A nanobody against a helix-turn-helix protein from Kiloniellaceae

The surface that the nanobody covered on this Kiloniellaceae helix-turn-helix protein ran along one helix, through a short loop and into the next helix. The first helix offered a nonpolar patch beside a glutamate, the loop exposed backbone groups and an asparagine, and basic side chains lay beyond.

Target sequence: MSDTMGARIEQARLAKGLNVTQLSRRIAVKPTTLKNWESDRSEPRANKMAMVAGVLGVSVQWLLEGGEELPSYEEQLPGSVRIAKKLELALALQQRLSQILFELESDVARMQHDWAEEVSVN

Starting nanobody (VHH): QVQLQESGGGLVQAGGSLRLSCAASGTNTSGYAMGWYRQAPGKEREFVATITDRGRIYYADSVKGRFTISRDNAKNTVYLQMNSLKPEDTAVYYCAVNDDDYDDGFYWGQGTQVTVSS

Predicted starting complex, target first:
Amino acid sequence: MSDTMGARIEQARLAKGLNVTQLSRRIAVKPTTLKNWESDRSEPRANKMAMVAGVLGVSVQWLLEGGEELPSYEEQLPGSVRIAKKLELALALQQRLSQILFELESDVARMQHDWAEEVSVN
Amino acid sequence: QVQLQESGGGLVQAGGSLRLSCAASGTNTSGYAMGWYRQAPGKEREFVATITDRGRIYYADSVKGRFTISRDNAKNTVYLQMNSLKPEDTAVYYCAVNDDDYDDGFYWGQGTQVTVSS
Repeated sequence: MSDTMGARIEQARLAKGLNVTQLSRRIAVKPTTLKNWESDRSEPRANKMAMVAGVLGVSVQWLLEGGEELPSYEEQLPGSVRIAKKLELALALQQRLSQILFELESDVARMQHDWAEEVSVN
Repeated sequence: QVQLQESGGGLVQAGGSLRLSCAASGTNTSGYAMGWYRQAPGKEREFVATITDRGRIYYADSVKGRFTISRDNAKNTVYLQMNSLKPEDTAVYYCAVNDDDYDDGFYWGQGTQVTVSS
């Protein structure tokens, strides 16, 4: 039923007992911006998606893709399992950051190559 | 000021059913999300179900297929039909109303006790 990212944001927000004004303040966006996300009129950028996931206690993957598991991991898990879940999230974020850094390194290398060719005027 | 009154709690045997009601007063709630949350002794409050002003319905995974939320806007009332009750459902059940436009616009009732014996 709620198969969109906006519906998942709304579901997780209500599960935490937060209204739109309360969540929007915690993630530093206007309430209208959050309403637009929840109604699927726009999508949060990566940094805001991470903030939403963190405040709501859900994974970024669940926000993006959905799933069958509970959105909150905190209260029904033993401490060792909760720590393992946090580590798994941290490793996934590290992998994404590494991918972004690799892309930036490639872009910088391309810029340096283009500059070298432009200076080569014989 | 919004006031919420829950009713319909009680003691029931496992496998049984209860229907909770929550009547709101002090405002028209047709434009707000209404929902149910529960808190067992020694645990944090847990989401159970909500029905939004747009008619979207969400359930916690632990209650899907067993609980049904509904609302009657003419009566300013939200209901929770609880079937196939388990001892794990034992908790104080709180009604909530959510006004998205205000910082303090999330309102709670006093709660009603539900006890499911094995």

Residues are numbered sequentially along each chain, not by an antibody scheme. All structures and effects on binding were computed, not measured.

In the starting model, the binder's framework and second complementarity-determining region (CDR2) lay around target Glu10 and Leu14. Its acidic CDR3 followed the target from Gly17 to Gln22 and formed salt bridges with Arg13, Arg25 and Lys35. Each round altered the best design so far, called the parent sequence.

Round 1. Put simply, Y58F left the binder predicted to stick about as tightly as before. In CDR2, Tyr58 had rested against target Ser2, Glu10, Gln11 and Leu14 and hydrogen-bonded to Glu10. Phenylalanine lost that bond but kept most of the packing, with target Ala7 in place of Ser2. The ring seemed to matter more than its hydroxyl here, and the parent sequence was retained.

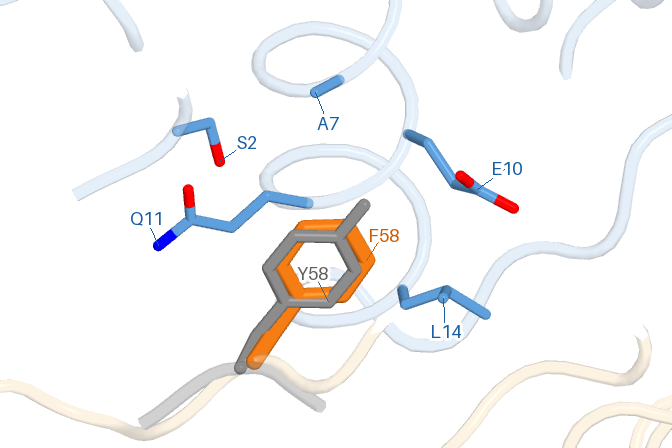
Y58F, with the old side chain in gray, the new one in orange, and target Ser2, Ala7, Glu10, Gln11 and Leu14 in blue. Here and below, any dashes link polar atoms that lie close in one sampled model; only those that persist from model to model count as bonds in the text.

Round 2. The Y58E replacement reduced predicted affinity and was dropped. The variant could not be placed reliably on the target, so its contacts were unknown. Glutamate would plausibly cover target Leu14 less well than a ring, while bringing a like charge toward Glu10.

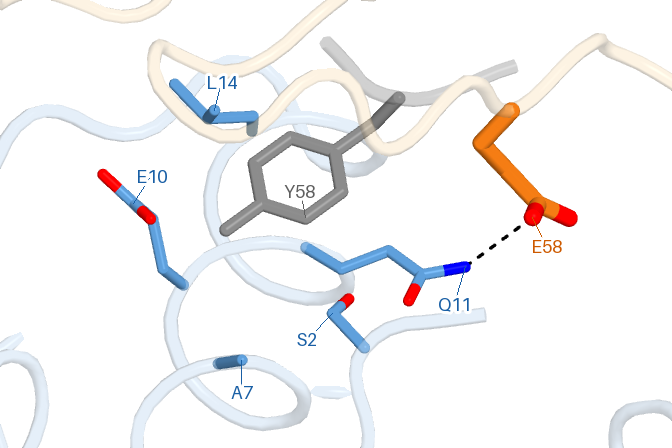
Y58E beside target Ser2, Ala7, Glu10, Gln11 and Leu14.

Round 3. Under G105A, the interface was expected to become weaker, and glycine stayed. This CDR3 residue had only grazed target Asn19, and the variant had no dependable pose, so contacts did not explain the loss. Glycine permits backbone angles and close approaches that other residues resist, and the loop may have needed one of these.

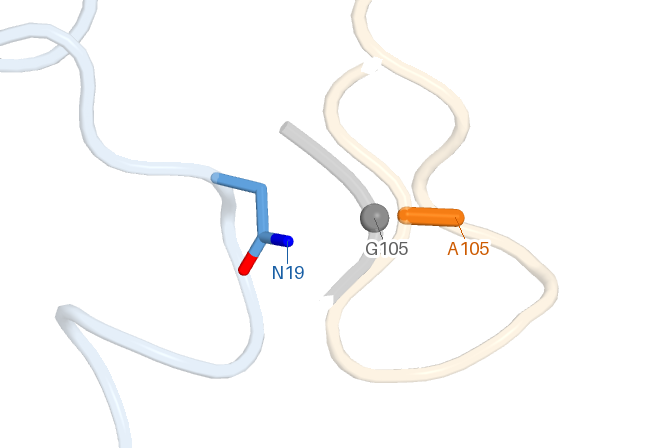
G105A beside target Asn19.

Round 4. Modeling suggested that D100K, versus the parent sequence, loosened binding, and it was discarded. In CDR3, Asp100 had formed a salt bridge with target Arg13, packed against Val20 and hydrogen-bonded to its backbone, while its own main chain bonded to target Thr21. The variant's position was uncertain, but a long, positive side chain probably suited this niche beside an arginine poorly.

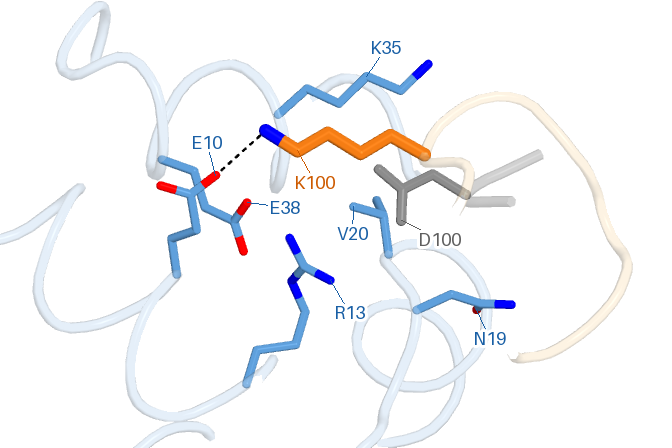
D100K among target Glu10, Arg13, Asn19, Val20, Lys35 and Glu38.

Round 5. The sequence containing G105S was predicted to bind more loosely and was set aside. No trustworthy arrangement emerged to compare with glycine's glancing contact at target Asn19. A small polar side chain had now fared like a small nonpolar one, which suggested that the difficulty lay in having a side chain there at all.

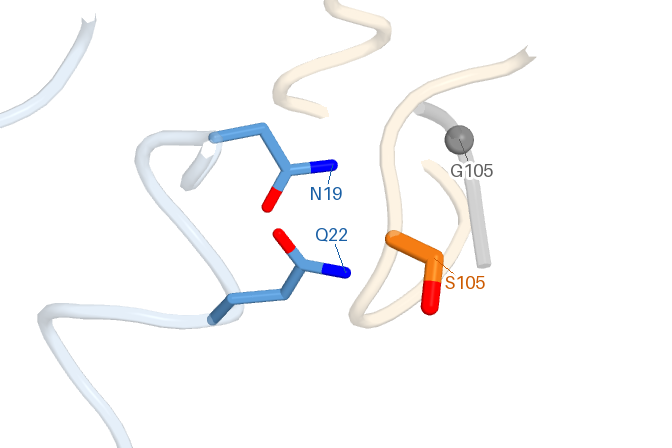
G105S, laid onto the earlier design's pose, near target Asn19 and Gln22.

Round 6. In short, D100G made the binder stick less tightly in the prediction, so aspartate remained. The complex was too uncertain to read. Glycine could in principle keep the main-chain bonds to target Thr21 but had no side chain to offer Arg13 or Val20. The loss with lysine had therefore probably involved more than charge repulsion.

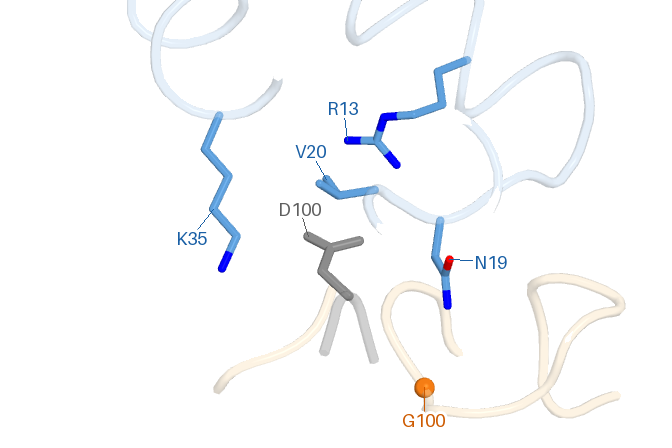
D100G, laid onto the earlier design's pose, with target Arg13, Asn19, Val20 and Lys35.

Round 7. The T52M replacement lowered computed affinity and was not kept. Thr52 of CDR2 had lain just within reach of target Glu10 and Leu14, and the methionine variant gave no reliable complex. The longer side chain may have crowded its neighbors, although the contacts could not establish this.

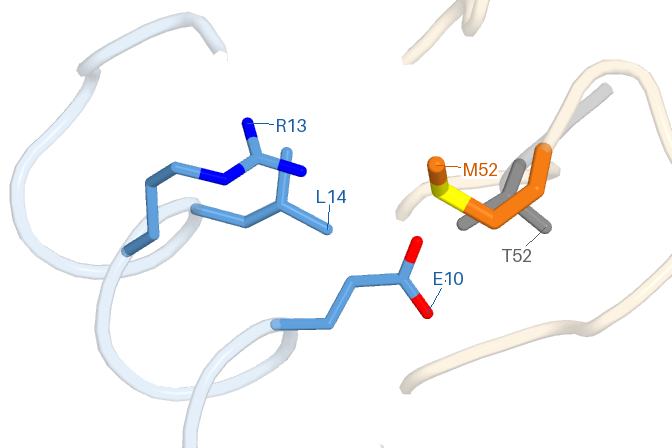
T52M near target Glu10, Arg13 and Leu14.

Round 8. Under D100N/F106N, the modeled interface became stronger, and this CDR3 variant became the parent sequence. Asn100 gave up the salt bridge to target Arg13 but preserved the hydrogen bonds to Val20 and Thr21. Binder Phe106 had covered target Gly17, Leu18 and Asn19, whereas Asn106 merely brushed Gly17. Elsewhere, binder Ala33 and Asn98 gained packing against target Leu14, Asn98 bonded to target Arg13, and binder Asp101 lost its bridge to target Lys35. Neither replacement could be credited alone, but position 100 apparently did not require a charge.

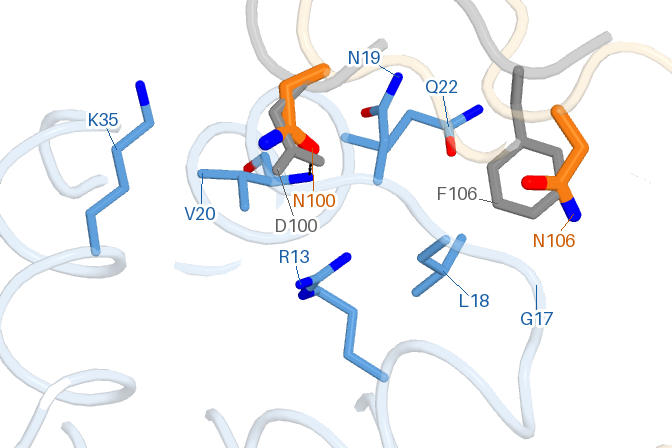
D100N/F106N with target Arg13, Gly17, Leu18, Asn19, Val20, Gln22 and Lys35.

Round 9. The modeled complex suggested that Y58F/Y102E loosened binding, and the parent sequence stood. Binder Phe58 kept the ring's packing but lost hydrogen bonds to target Glu10 and the Ala7 backbone. In CDR3, Glu102 retained the main-chain bond to target Asn19. Binder Asp53 came close to the like-charged target Glu10, a possible cost, although the bridge to target Lys35 returned. Y58F had been neutral earlier, which cast suspicion on Y102E, but the parent sequence had since changed.

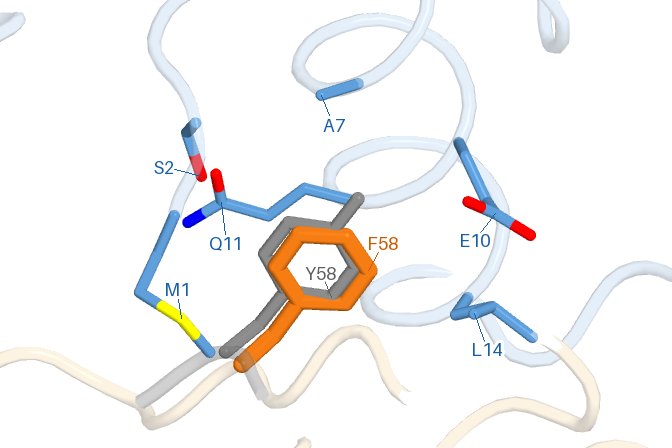
Y58F with target Met1, Ser2, Ala7, Glu10, Gln11 and Leu14.

Round 10. The sequence containing Y58F/N106S was computed to bind far more loosely and was rejected. It removed the hydroxyl that had bonded to target Ala7 and Glu10, and shortened the binder side chain near target Gly17. Without a credible pose, the size of the loss could be neither explained nor divided between the replacements.

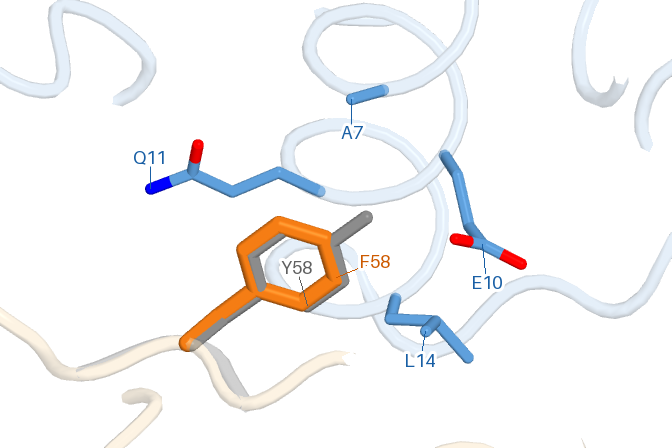
Y58F, laid onto the earlier design's pose, with target Ala7, Glu10, Gln11 and Leu14.

Round 11. Put simply, N98I was predicted to make the binder stick more tightly, and it was carried forward. In CDR3, isoleucine surrendered hydrogen bonds to target Arg13 and the Leu18 backbone while still lying against Leu14 and Asn19. Binder Asn100 regained a backbone-to-backbone bond with target Thr21, and binder Asp101 and Asp103 formed salt bridges with target Lys35 and Arg25, respectively. Binder Ala33 lost its contact with target Leu14, as did binder Arg56 with target Asp40. A branched, nonpolar side chain may have suited the leucine's surroundings and seated the loop better.

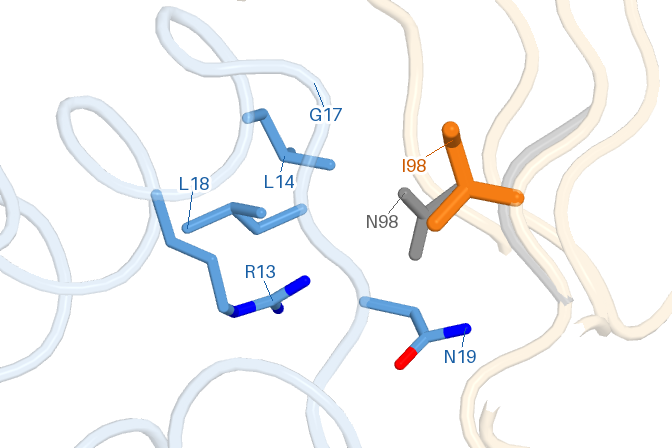
N98I among target Arg13, Leu14, Gly17, Leu18 and Asn19.

Round 12. The T52H/N100V replacements sharply reduced predicted affinity and were dropped. Binder His52 scarcely reached target Glu10. Binder Asn100 had hydrogen-bonded to target Arg13, Val20 and Thr21, but valine only skimmed Val20 and Lys35. Neighboring CDR3 main-chain bonds to target Asn19 and Gln22 also vanished, though one formed to Thr21. Loss of the polar anchor probably shifted the loop, but histidine may have shared the blame.

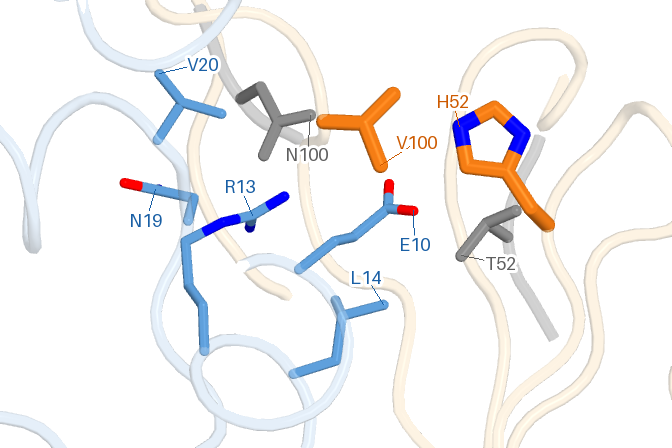
T52H/N100V with target Glu10, Arg13, Leu14, Asn19 and Val20.

Round 13. Under G105T, the computed interface became weaker, and glycine was again retained. Threonine touched target Asn19 as lightly as glycine had. However, binder Asp99 lost its main-chain bond to that residue, and binder Asn100 lost its hold on target Val20. As with alanine and serine, an indirect effect on loop shape seemed likely.

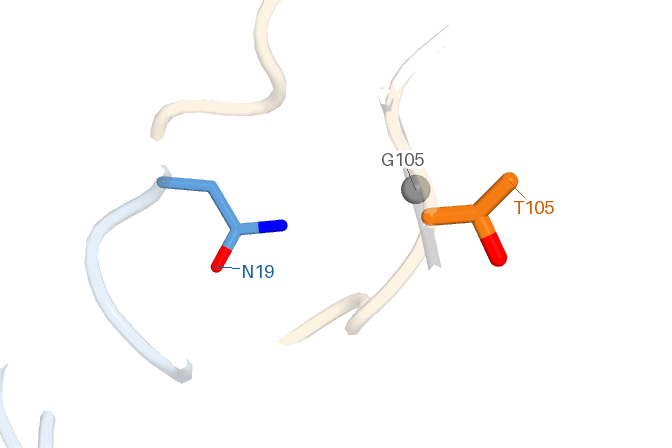
G105T beside target Asn19.

Round 14. Modeling suggested that T52Y/Y58G greatly loosened binding relative to the parent sequence, which was kept. No convincing complex was obtained. Glycine removed the ring that had lain across target Glu10, Gln11 and Leu14, and a tyrosine at the marginal binder position 52 evidently did not make up for it. Either change could have done harm.

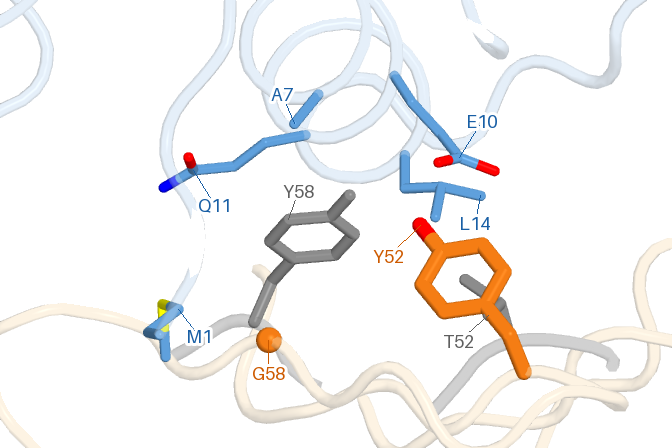
T52Y/Y58G with target Met1, Ala7, Glu10, Gln11 and Leu14.

Round 15. The sequence containing Y102K/D103E was predicted to bind more tightly and became the parent sequence. Both CDR3 positions kept their contacts: Lys102 bonded through its main chain to target Asn19, and Glu103 did so to target Gln22 while pairing with Arg25. Farther off, binder Arg56 gained a salt bridge to target Asp40 and a bond to the Glu38 backbone, while binder Ile98 left target Leu14. The longer acid may have met the target arginine more comfortably, but the local contacts did not explain the gain, and neither replacement was tested alone.

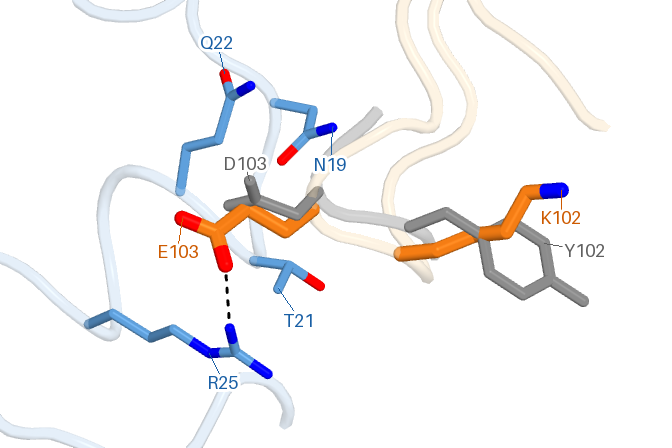
Y102K/D103E with target Asn19, Thr21, Gln22 and Arg25.

Round 16. In short, R54D/I57T left predicted binding about as tight as before, and the parent sequence stayed. In CDR2, Asp54 lost the arginine's salt bridge to target Glu10, while Thr57 grazed target Met1 where isoleucine had made no lasting contact. Binder Arg56 also released target Glu38 and Asp40. These links appeared dispensable, unless the two replacements offset each other.

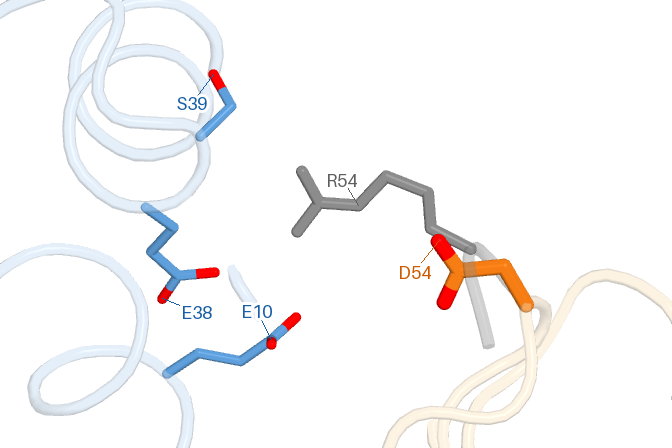
R54D near target Glu10, Glu38 and Ser39.

The best design was that of round 15, carrying N98I/D100N/Y102K/D103E/F106N. Its predicted binding was far better than the starting nanobody's, although the interface was modeled with only moderate confidence.

Final sequence: QVQLQESGGGLVQAGGSLRLSCAASGTNTSGYAMGWYRQAPGKEREFVATITDRGRIYYADSVKGRFTISRDNAKNTVYLQMNSLKPEDTAVYYCAVIDNDKEDGNYWGQGTQVTVSS

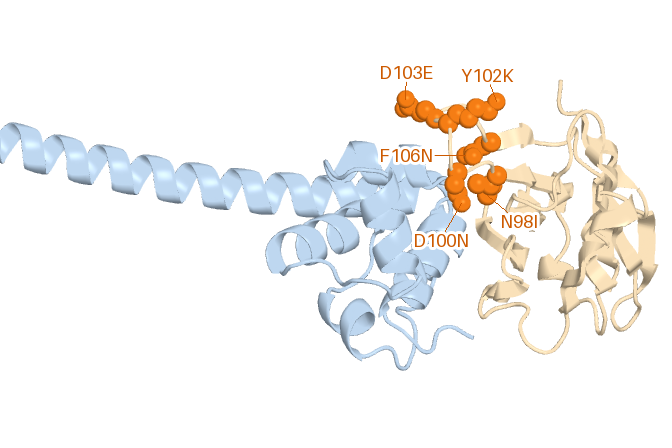
The whole final complex, with the target in pale blue, the binder in pale orange and the side chains that differ from the start as orange spheres.

On the first helix, the predictions favored an aromatic ring at binder position 58 across target Glu10, Gln11 and Leu14, with tyrosine the safer choice. Binder Tyr37, Phe47 and Thr50 also surrounded that leucine but were never varied.

In CDR3, they favored a loop whose main chain could bond to target Asn19, Thr21 and Gln22, with nonpolar isoleucine at 98, a short hydrogen-bonding side chain at 100 and glycine at 105. Acids at binder positions 101 and 103 met target Lys35 and Arg25, and binder Asn106 ultimately bonded to target Gly17, Asn19 and Gln22. The gains from D100N/F106N and Y102K/D103E were supported only as pairs.

The predictions disfavored every side chain tried at binder position 105, lysine or glycine at 100, glutamate at 58 and methionine at 52. Valine at 100, glycine at 58, rings at 52, and Y58F with either Y102E or N106S also fared poorly, though all were tested only in combination.